# Designing a minibinder for orotate phosphoribosyltransferase

A histidine set among the aromatic side chains of one helix marks this site on orotate phosphoribosyltransferase from an unclassified Nitrospirota bacterium. Nearby loops add both hydrophobic and charged residues. The binder has 70 residues and faces the site with two helices.

Target sequence: MDARQQLKEIIQKKALQIGRFTLAHGGESAYYIDAKQVINTPETGSLIGELIYGMIGDKHIDYIGGLMYGAIPIAFSVSHYAFYQQRKNIPVVSVRKEAKKHGTQKYIEGIIEKGGRIVVVEDVVSTGKSVLTAIERLKEAGLKIAMVISIVDRNMGGRESLRNYDYHPIFSIDELLTAS

Starting binder sequence: MRRREEEREEEAAELRDLLKFMRAYLRYFERLLREAIERGNPEAAERVRQMARFVRRFYREVLEELAEAQ

In silico complex, binder last:
């Protein structure tokens, strides 16, 4: 069983709940998903790292990262896989929601060079607003966006929001809701 | 709609989860470091040390953020 199929099964068993759920805005949903249930372990991180590193392929990239805190376990998993398994150094860059109190980079954690190319990762994309915020901060810091990768896309407008970027969700919510 | 107190509690919970993840990876890096040293691979050992230093620095920053959120 390949890494994508293994990750799909883990998400379906541990992160996805089927039923009737009341949304914060009113209305109902047939599912609930919490990606934290699957991205915060070394075992699942190994699958994520291998899978995303493979999706990047031979593209030139300098960094991997995203918005704190959901992106960070994902970025570490990829960086670890690249460094230990493939002898490639891809440093992790984190984007804060709120500005730092000290230092010259108000929103960025990590050492960066202007013109560097970053892969942006995220656990779950709904509308894409949070990912776009992270992208904006990274561009302001002088980085170029090479790719955007999410574990799950909820089909709530994220693809449209990210239409100007090379965006690849690993799973759509529709695929995850399909019984095997 | 959220009150400021609820937002701080949710942030604190997220920070605690991130700290748990980082501790798990630090334990894993300790094992990898021992293995690299036992095999006489100083380049691999230094690569693991670099990752561990980054995680420890970030861990301290997250810990400070958690203290402010509480």
């Amino acid at each position: 069983m390949d890494a994508r199929q293994q990750l799909k099964e883990i998400i379906q068993k541990k992160a996805l709940q089927i039923g009737r759920f009341t949304l914060a805005h009113g209305g109902e949903s047939a599912y609930y998903i919490d990606a934290k249930q699957v991205i915060n372990t070394p075992e699942t991180g190994s699958l994520i790292g291998e899978l995303i590193y493979g999706m990047i392929g031979d593209k030139h990239i300098d960094y991997i990262g995203g918005l704190m805190y959901g992106a960070i376990p994902i970025a570490f998993s990829v960086s670890h896989y690249a460094f230990y398994q493939q002898r490639k150094n891809i440093p992790v860059v984190s984007v804060r929601k709120e500005a730092k109190k000290h230092g010259t980079q108000k929103y960025i954690e990590g050492i960066i060079e202007k013109g560097g190319r970053i892969v942006v990762v995220e656990d779950v994309v709904s509308t894409g607003k949070s990912v776009l915020t992270a992208i904006e901060r990274l561009k302001e810091a002088g980085l170029k966006i090479a790719m955007v990768i999410s574990i799950v896309d909820r089909n709530m407008g994220g693809r449209e929001s990210l239409r100007n970027y090379d965006y690849h969700p690993i799973f759509s919510i529709d695929e995850l809701l399909t019984a095997s | 709609m959220r009150r400021r107190e609820e937002e701080r509690e949710e942030e604190a919970a997220e920070l605690r989860d991130l700290l748990k993840f980082m501790r798990a990876y630090l334990r894993y890096f300790e094992r990898l470091l021992r293995e690299a040293i036992e095999r006489g691979n100083p380049e691999a050992a230094e690569r693991v040390r670099q990752m561990a230093r980054f995680v420890r620095r970030f861990y301290r920053e997250v810990l400070e953020e958690l203290a402010e959120a509480q």

All structures and outcomes here come from computational prediction, with no experiment behind them. Each mutant is made from, and compared with, the best binder so far, called the parent sequence. Replacements are always in the binder.

## Helix 2, from the aromatic patch to the loops

What happens with isoleucine in place of Arg47 and tryptophan in place of Val55?

Result: The mutant ranks worse and is set aside. In the parent sequence, Arg47 lies against target Phe83, near the like-charged target Arg87, and Val55 meets target Phe76. The mutant cannot be placed reliably on the target, so its contacts offer no explanation.

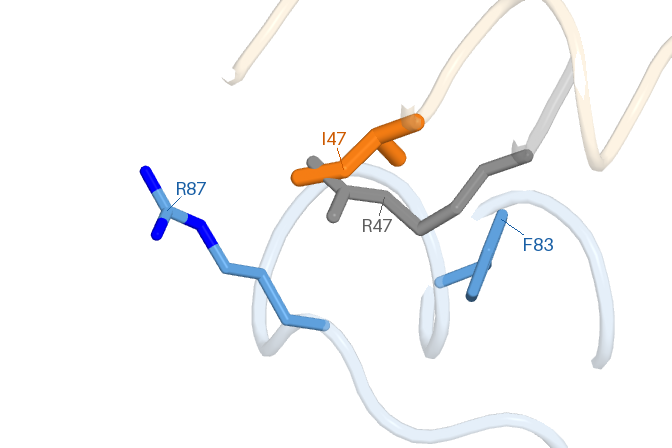
Isoleucine (orange) in place of Arg47 (gray), with target Phe83 and Arg87 (blue). Dashes in these pictures mark polar contacts in a single prediction; the description keeps to bonds found in a majority of the models.

What is the effect of methionine in place of Glu65?

Result: The modelled interface improves, and Met65 is kept. Glu65 forms a salt bridge with target Arg96, whereas methionine rests against target Met68, suggesting that hydrophobic packing is worth more here than the ion pair. Binder Tyr25 and Met51 also gain contacts with target His80 and Tyr84, respectively.

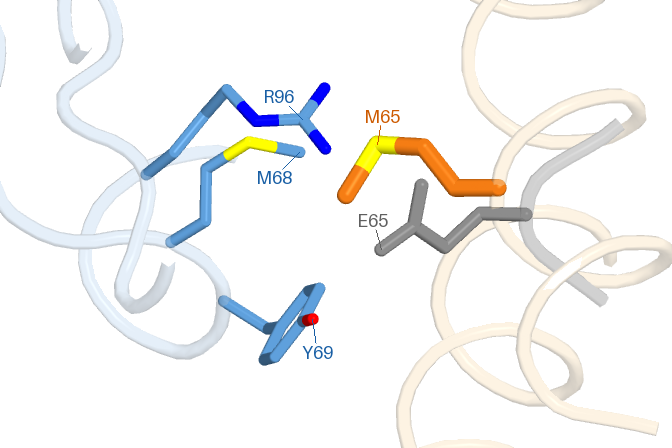
Methionine in place of Glu65, with target Met68, Tyr69 and Arg96.

How does the binder fare with asparagine in place of Met51?

Result: This replacement is predicted to impair binding, so Met51 stays. Methionine lies across the rings of target His80, Phe83 and Tyr84. The mutant has no dependable docked structure, but a short polar amide is probably a poor substitute for a flexible nonpolar chain among these rings.

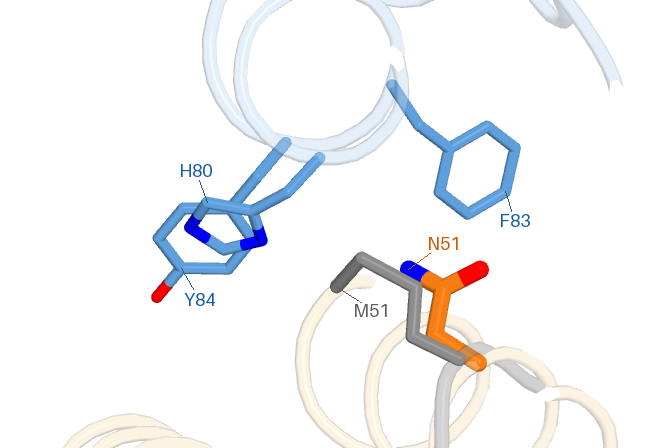
Asparagine in place of Met51, laid onto the earlier design's pose, with target His80, Phe83 and Tyr84.

## Around target Tyr69 and Phe76

What follows from leucine in place of Glu14 and lysine in place of Tyr25?

Result: The pair ranks worse and is dropped. Glu14 touches target Tyr69 and pairs with the charge of target Lys97, while Tyr25 contacts target Pro42, Phe76 and His80. Removing either the acid or the ring could matter, but the mutant's position is too uncertain to tell.

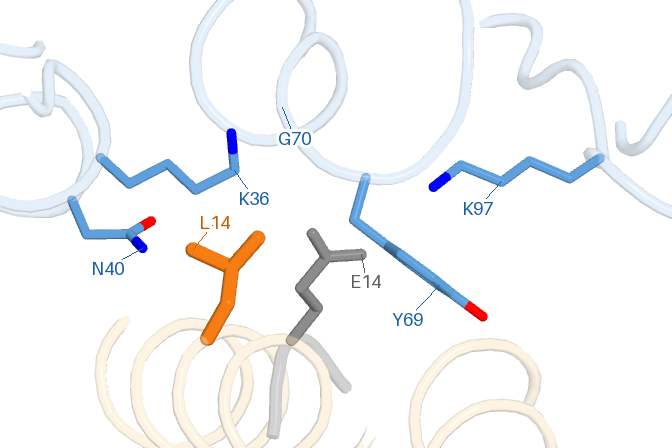
Leucine in place of Glu14, with target Lys36, Asn40, Tyr69, Gly70 and Lys97.

What about phenylalanine in place of Met22, alanine in place of Gln50 and tyrosine in place of Phe54?

Result: The mutant ranks far better and becomes the parent sequence. Tyr54 keeps a ring against target Phe76 and adds a hydrogen bond to the backbone of target Val92. Phe22 grazes target Ile72, where Met22 has no consistent partner, and Ala50 retains the contact with target Phe83. Binder Arg47 also reaches target Tyr84. The new hydrogen bond is a plausible contributor, although the gain belongs to all three replacements together.

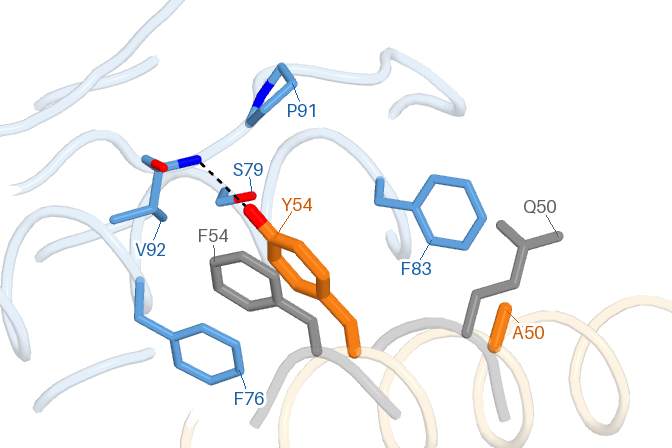
Tyrosine in place of Phe54 and alanine in place of Gln50, with target Phe76, Ser79, Phe83, Pro91 and Val92.

How does the complex respond to isoleucine in place of both Leu18 and Glu61?

Result: The modelled interface deteriorates sharply, and neither replacement is kept. Leu18 sits against target Ile72 and Pro73, while Ile18 shifts to target Tyr69 and Ile72. Ile61 only brushes target Glu109, and Glu61 has no lasting contact. Branching next to the backbone may fit poorly at position 18, but that effect is not isolated.

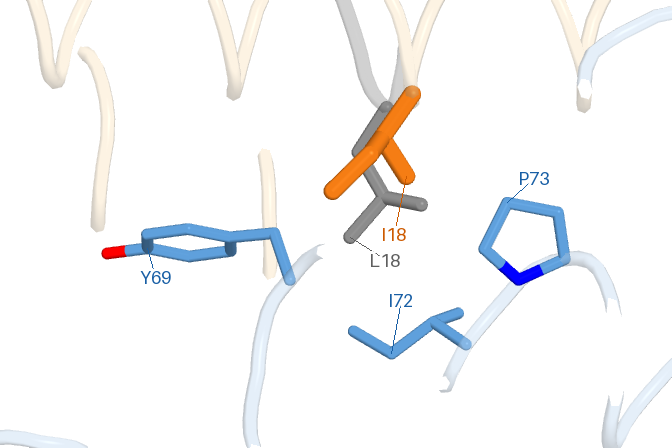
Isoleucine in place of Leu18, with target Tyr69, Ile72 and Pro73.

## The two ends of the interface

What comes of phenylalanine in place of Leu32 and glutamine in place of Glu43?

Result: The combination is predicted to destabilize the complex greatly and is discarded. Phe32 keeps leucine's contact with target Tyr84 and adds target His80. Neutral Gln43, however, gives up the salt bridge to target Arg87 and hardly reaches it. Binder Phe29 loses target Phe76, and binder Arg47 loses target Tyr84, so the added ring may be displacing its neighbours.

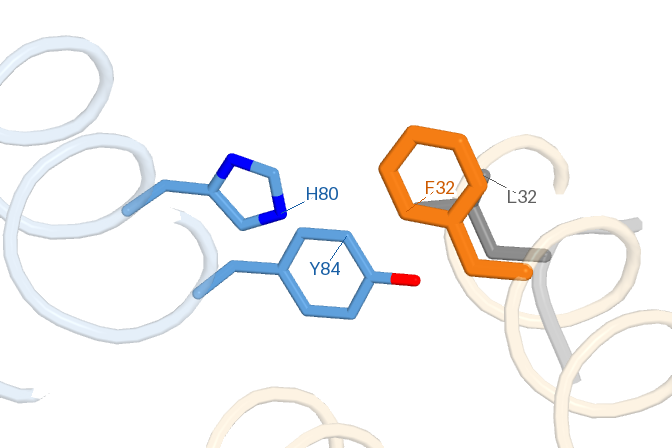
Phenylalanine in place of Leu32, with target His80 and Tyr84.

What happens with leucine in place of Glu11 and tryptophan in place of Phe58?

Result: These replacements are predicted to stabilize the complex, and both carry forward. Phe58 contacts only target Val92, whereas the larger indole spreads over target Phe76, Val92, Ser94, Glu109 and Gly110. Leu11 abandons the hydrogen bond and packing that Glu11 makes with target Tyr69. Binder Leu18 picks up that tyrosine, while binder Tyr25 and Phe29 lose target Phe76. Tryptophan's broad coverage is a likely advantage, though it is not tested alone.

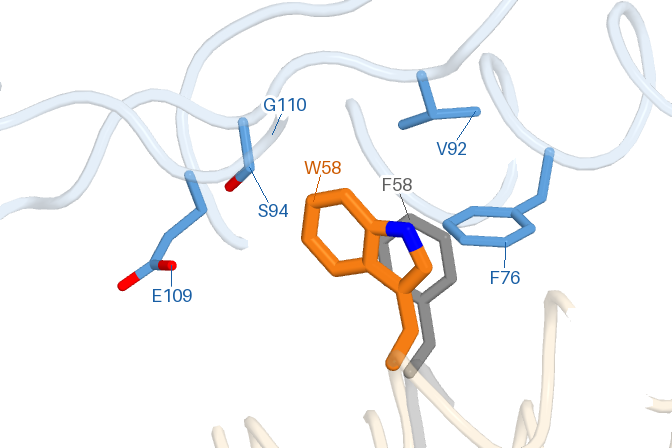
Tryptophan in place of Phe58, with target Phe76, Val92, Ser94, Glu109 and Gly110.

What is the effect of methionine in place of both Glu14 and Arg47, with phenylalanine in place of Tyr54?

Result: The mutant ranks far worse, leaving the parent sequence unchanged. Glu14 has a salt bridge to target Lys97. Arg47 lies along target Phe83, Tyr84 and Arg87 and hydrogen-bonds to the Tyr84 backbone, while Tyr54 bonds to the backbone of target Val92. All three polar groups disappear at once, and no trustworthy complex emerges to show which matters most.

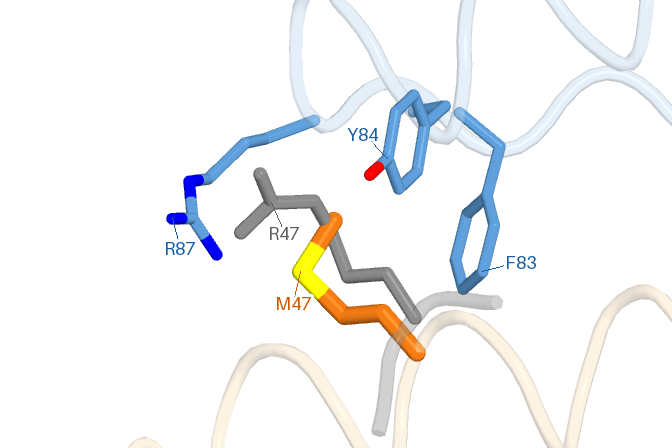
Methionine in place of Arg47, with target Phe83, Tyr84 and Arg87.

How does the binder fare with tryptophan in place of Phe29 and threonine in place of Met65?

Result: The pair is predicted to impair binding severely and is not retained. Trp29 stays against target His80 and adds a hydrogen bond to it, but binder Tyr25 loses its packing there. Thr65 forfeits methionine's contact with target Met68 and merely skims target Tyr69 and Arg96. The lost packing may outweigh the new bond.

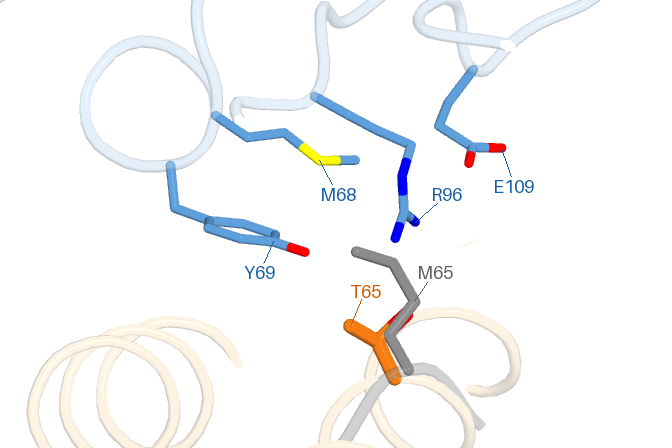
Threonine in place of Met65, with target Met68, Tyr69, Arg96 and Glu109.

## Helix 1 and the target's Tyr69 loop

What does aspartate in place of Leu15 do?

Result: The modelled interface deteriorates markedly, so Leu15 remains. Leucine makes only glancing contact with target Met68, while aspartate both touches and hydrogen-bonds to target Tyr69. These contacts do not explain the decline. Possible causes include the cost of partly burying a charge and aspartate's low tendency to form helices.

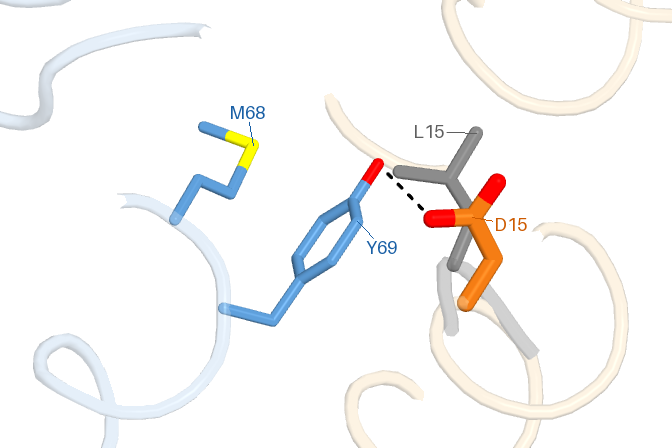
Aspartate in place of Leu15, with target Met68 and Tyr69.

What about phenylalanine in place of Leu18, tryptophan in place of Phe21 and lysine in place of Glu43?

Result: This mutant ranks worse and is set aside. Phe18 keeps target Tyr69 and Ile72 but trades target Pro73 for Met68. Trp21 meets the same target residues as Phe21, namely Asn40, Pro73 and Phe76. Lys43 loses the salt bridge to target Arg87. Binder Ala24, Tyr25 and Arg47 also lose interactions with target Pro42, Ser77 and Arg87, respectively. Extra bulk, charge reversal or both could be responsible.

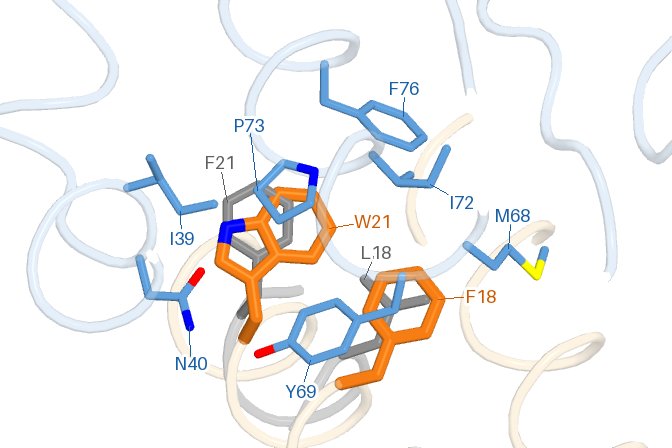
Tryptophan in place of Phe21 and phenylalanine in place of Leu18, with target Ile39, Asn40, Met68, Tyr69, Ile72, Pro73 and Phe76.

## Around target His80

What follows from histidine in place of Tyr25 and aspartate in place of Val48?

Result: The replacements are predicted to destabilize the complex strongly, and both are dropped. Tyr25 lies against target Pro42 and His80 and hydrogen-bonds to target Ser77, while Val48 meets target Tyr84. The mutant's placement is unreliable. Histidine may be too short to reach the serine, and a carboxylate may be unwelcome against the target's tyrosine ring.

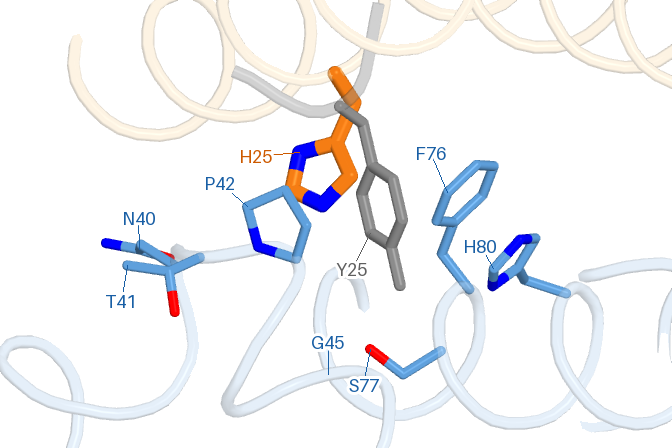
Histidine in place of Tyr25, with target Asn40, Thr41, Pro42, Gly45, Phe76, Ser77 and His80.

What happens with aspartate in place of both Leu15 and Glu43, plus tyrosine in place of Met51?

Result: The mutant ranks worse, and the parent sequence stands. Tyr51 keeps methionine's contacts with target His80 and Phe83, adds target Phe76 and Ser79, and forms hydrogen bonds along that helix. Asp43 preserves the salt bridge to target Arg87, but Asp15 finds no stable partner. Binder Tyr25 shifts from target Ser77 to Phe76, and binder Leu18 and Ala24 lose target Pro73 and Pro42, respectively. Because Asp15 is very unfavorable alone, the decline cannot be pinned on Tyr51.

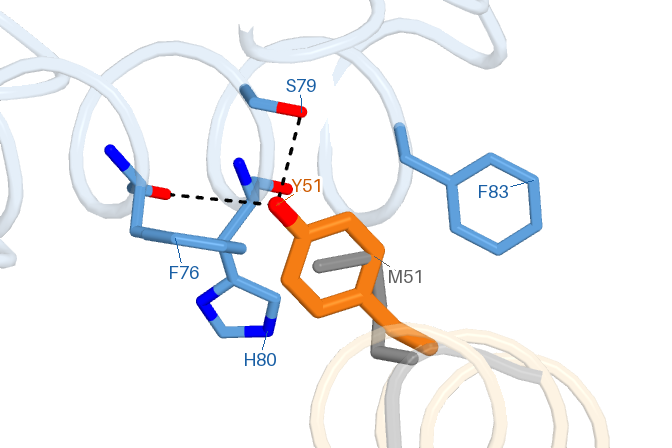
Tyrosine in place of Met51, with target Phe76, Ser79, His80 and Phe83.

How does the complex respond to arginine in place of Tyr25 and leucine in place of Ala50?

Result: The pair is predicted to improve binding and enters the parent sequence. Arg25 keeps tyrosine's hydrogen bond to target Ser77 and its packing against target His80, and adds a hydrogen bond to that histidine. Binder positions 24 and 25 both lose target Pro42. Leu50, like alanine, contacts target Phe83, and binder Met51 regains target Tyr84. Arginine's far-reaching donor groups and leucine's larger nonpolar surface may both contribute.

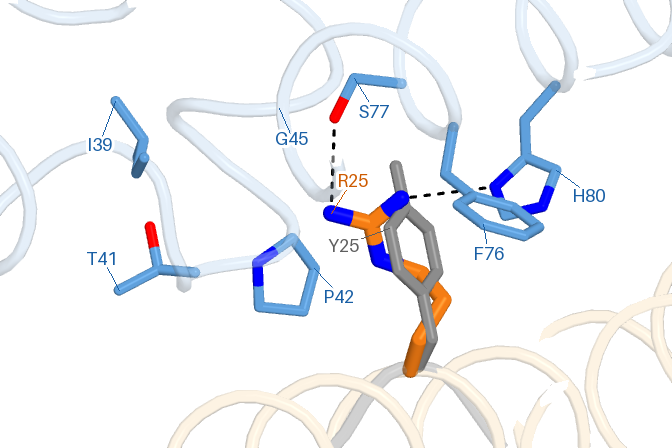
Arginine in place of Tyr25, with target Ile39, Thr41, Pro42, Gly45, Phe76, Ser77 and His80.

What comes of glutamine in place of Phe21, leucine in place of Arg25 and threonine in place of Val55?

Result: The modelled interface deteriorates greatly, and none is kept. Gln21 holds target Asn40 and Pro73 but loses Phe76. Leu25 touches target Pro42 and His80 without arginine's hydrogen bonds. Thr55 exchanges packing against target Phe76 for a hydrogen bond to His80, which apparently does not make up for the losses.

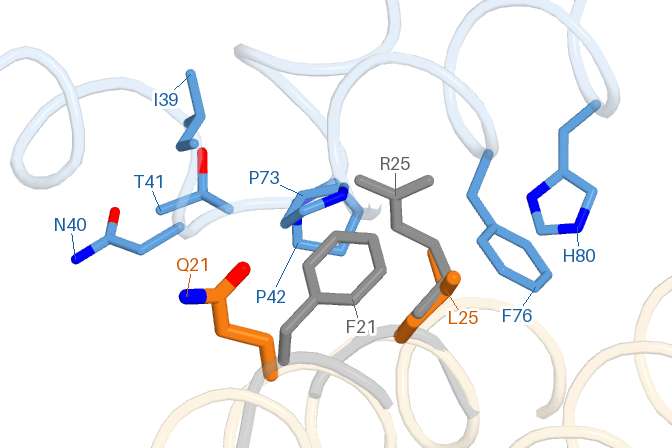
Leucine in place of Arg25 and glutamine in place of Phe21, with target Ile39, Asn40, Thr41, Pro42, Pro73, Phe76 and His80.

What is the effect of glutamate in place of Phe22, valine in place of Leu50 and serine in place of Val55?

Result: The mutant ranks about the same, so the parent sequence is retained. Positions 22 and 55 both leave target Phe76: Glu22 just reaches target Pro73, and Ser55 hydrogen-bonds to target His80. Val50 still meets target Phe83. Binder Phe21 swaps target Pro73 and Phe76 for Lys36, and binder Leu18 loses target Ile72. New hydrogen bonds from binder Asp17 to target Tyr69 and from binder Lys20 to target Gln37 may offset the lost packing.

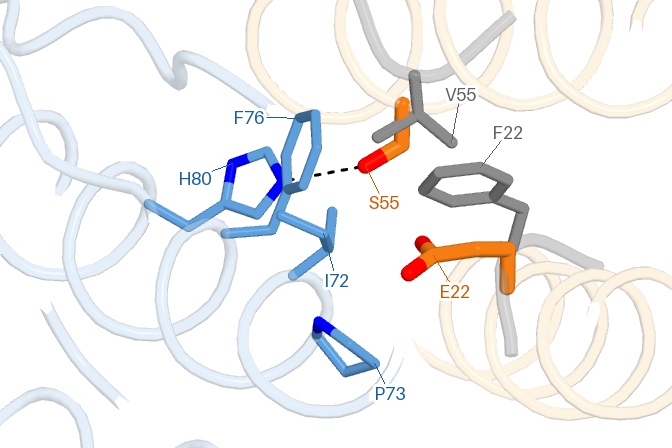
Serine in place of Val55 and glutamate in place of Phe22, with target Ile72, Pro73, Phe76 and His80.

## The whole interface

The best design is the mutant that introduces Arg25 and Leu50. It also carries Leu11, Phe22, Tyr54, Trp58 and Met65, ranks far better than the start, and has a confidently predicted interface.

Final binder sequence: MRRREEEREELAAELRDLLKFFRARLRYFERLLREAIERGNPEAAERVRLMARYVRRWYREVLEMLAEAQ

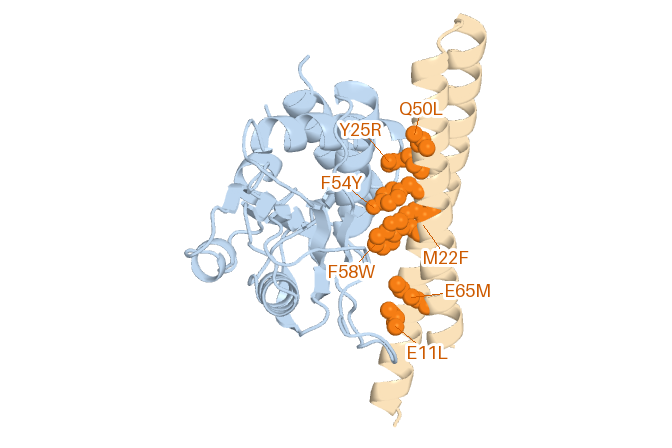
The final complex, with the target pale blue, the binder pale orange and the side chains that differ from the start as orange spheres.

The predictions favor a largely hydrophobic binder face with a few well-placed polar groups. On helix 1, Leu18 covers target Tyr69, Ile72 and Pro73, Phe21 meets target Phe76, and Arg25 bonds to both target Ser77 and His80. On helix 2, nonpolar Val48, Leu50 and Met51 cover the patch around target Phe83 and Tyr84. Tyr54 bonds to the backbone of target Val92, the broad ring of Trp58 lies beside it, and Met65 reaches target Met68. At the edges, binder Glu14 and Glu43 pair with target Lys97 and Arg87, and binder Arg47 bonds to the backbone of target Tyr84.

The clearest evidence comes from single replacements, where the predictions favor leucine over aspartate at binder position 15, methionine over asparagine at 51, and methionine over glutamate at 65. Combined replacements argue more tentatively against removing the acids at 14 and 43, adding bulk at 18, 21, 29 or 32, and putting lysine, histidine or leucine at 25. Positions 22 and 55 accept polar residues in one combination, but a new hydrogen bond does not by itself ensure better predicted binding.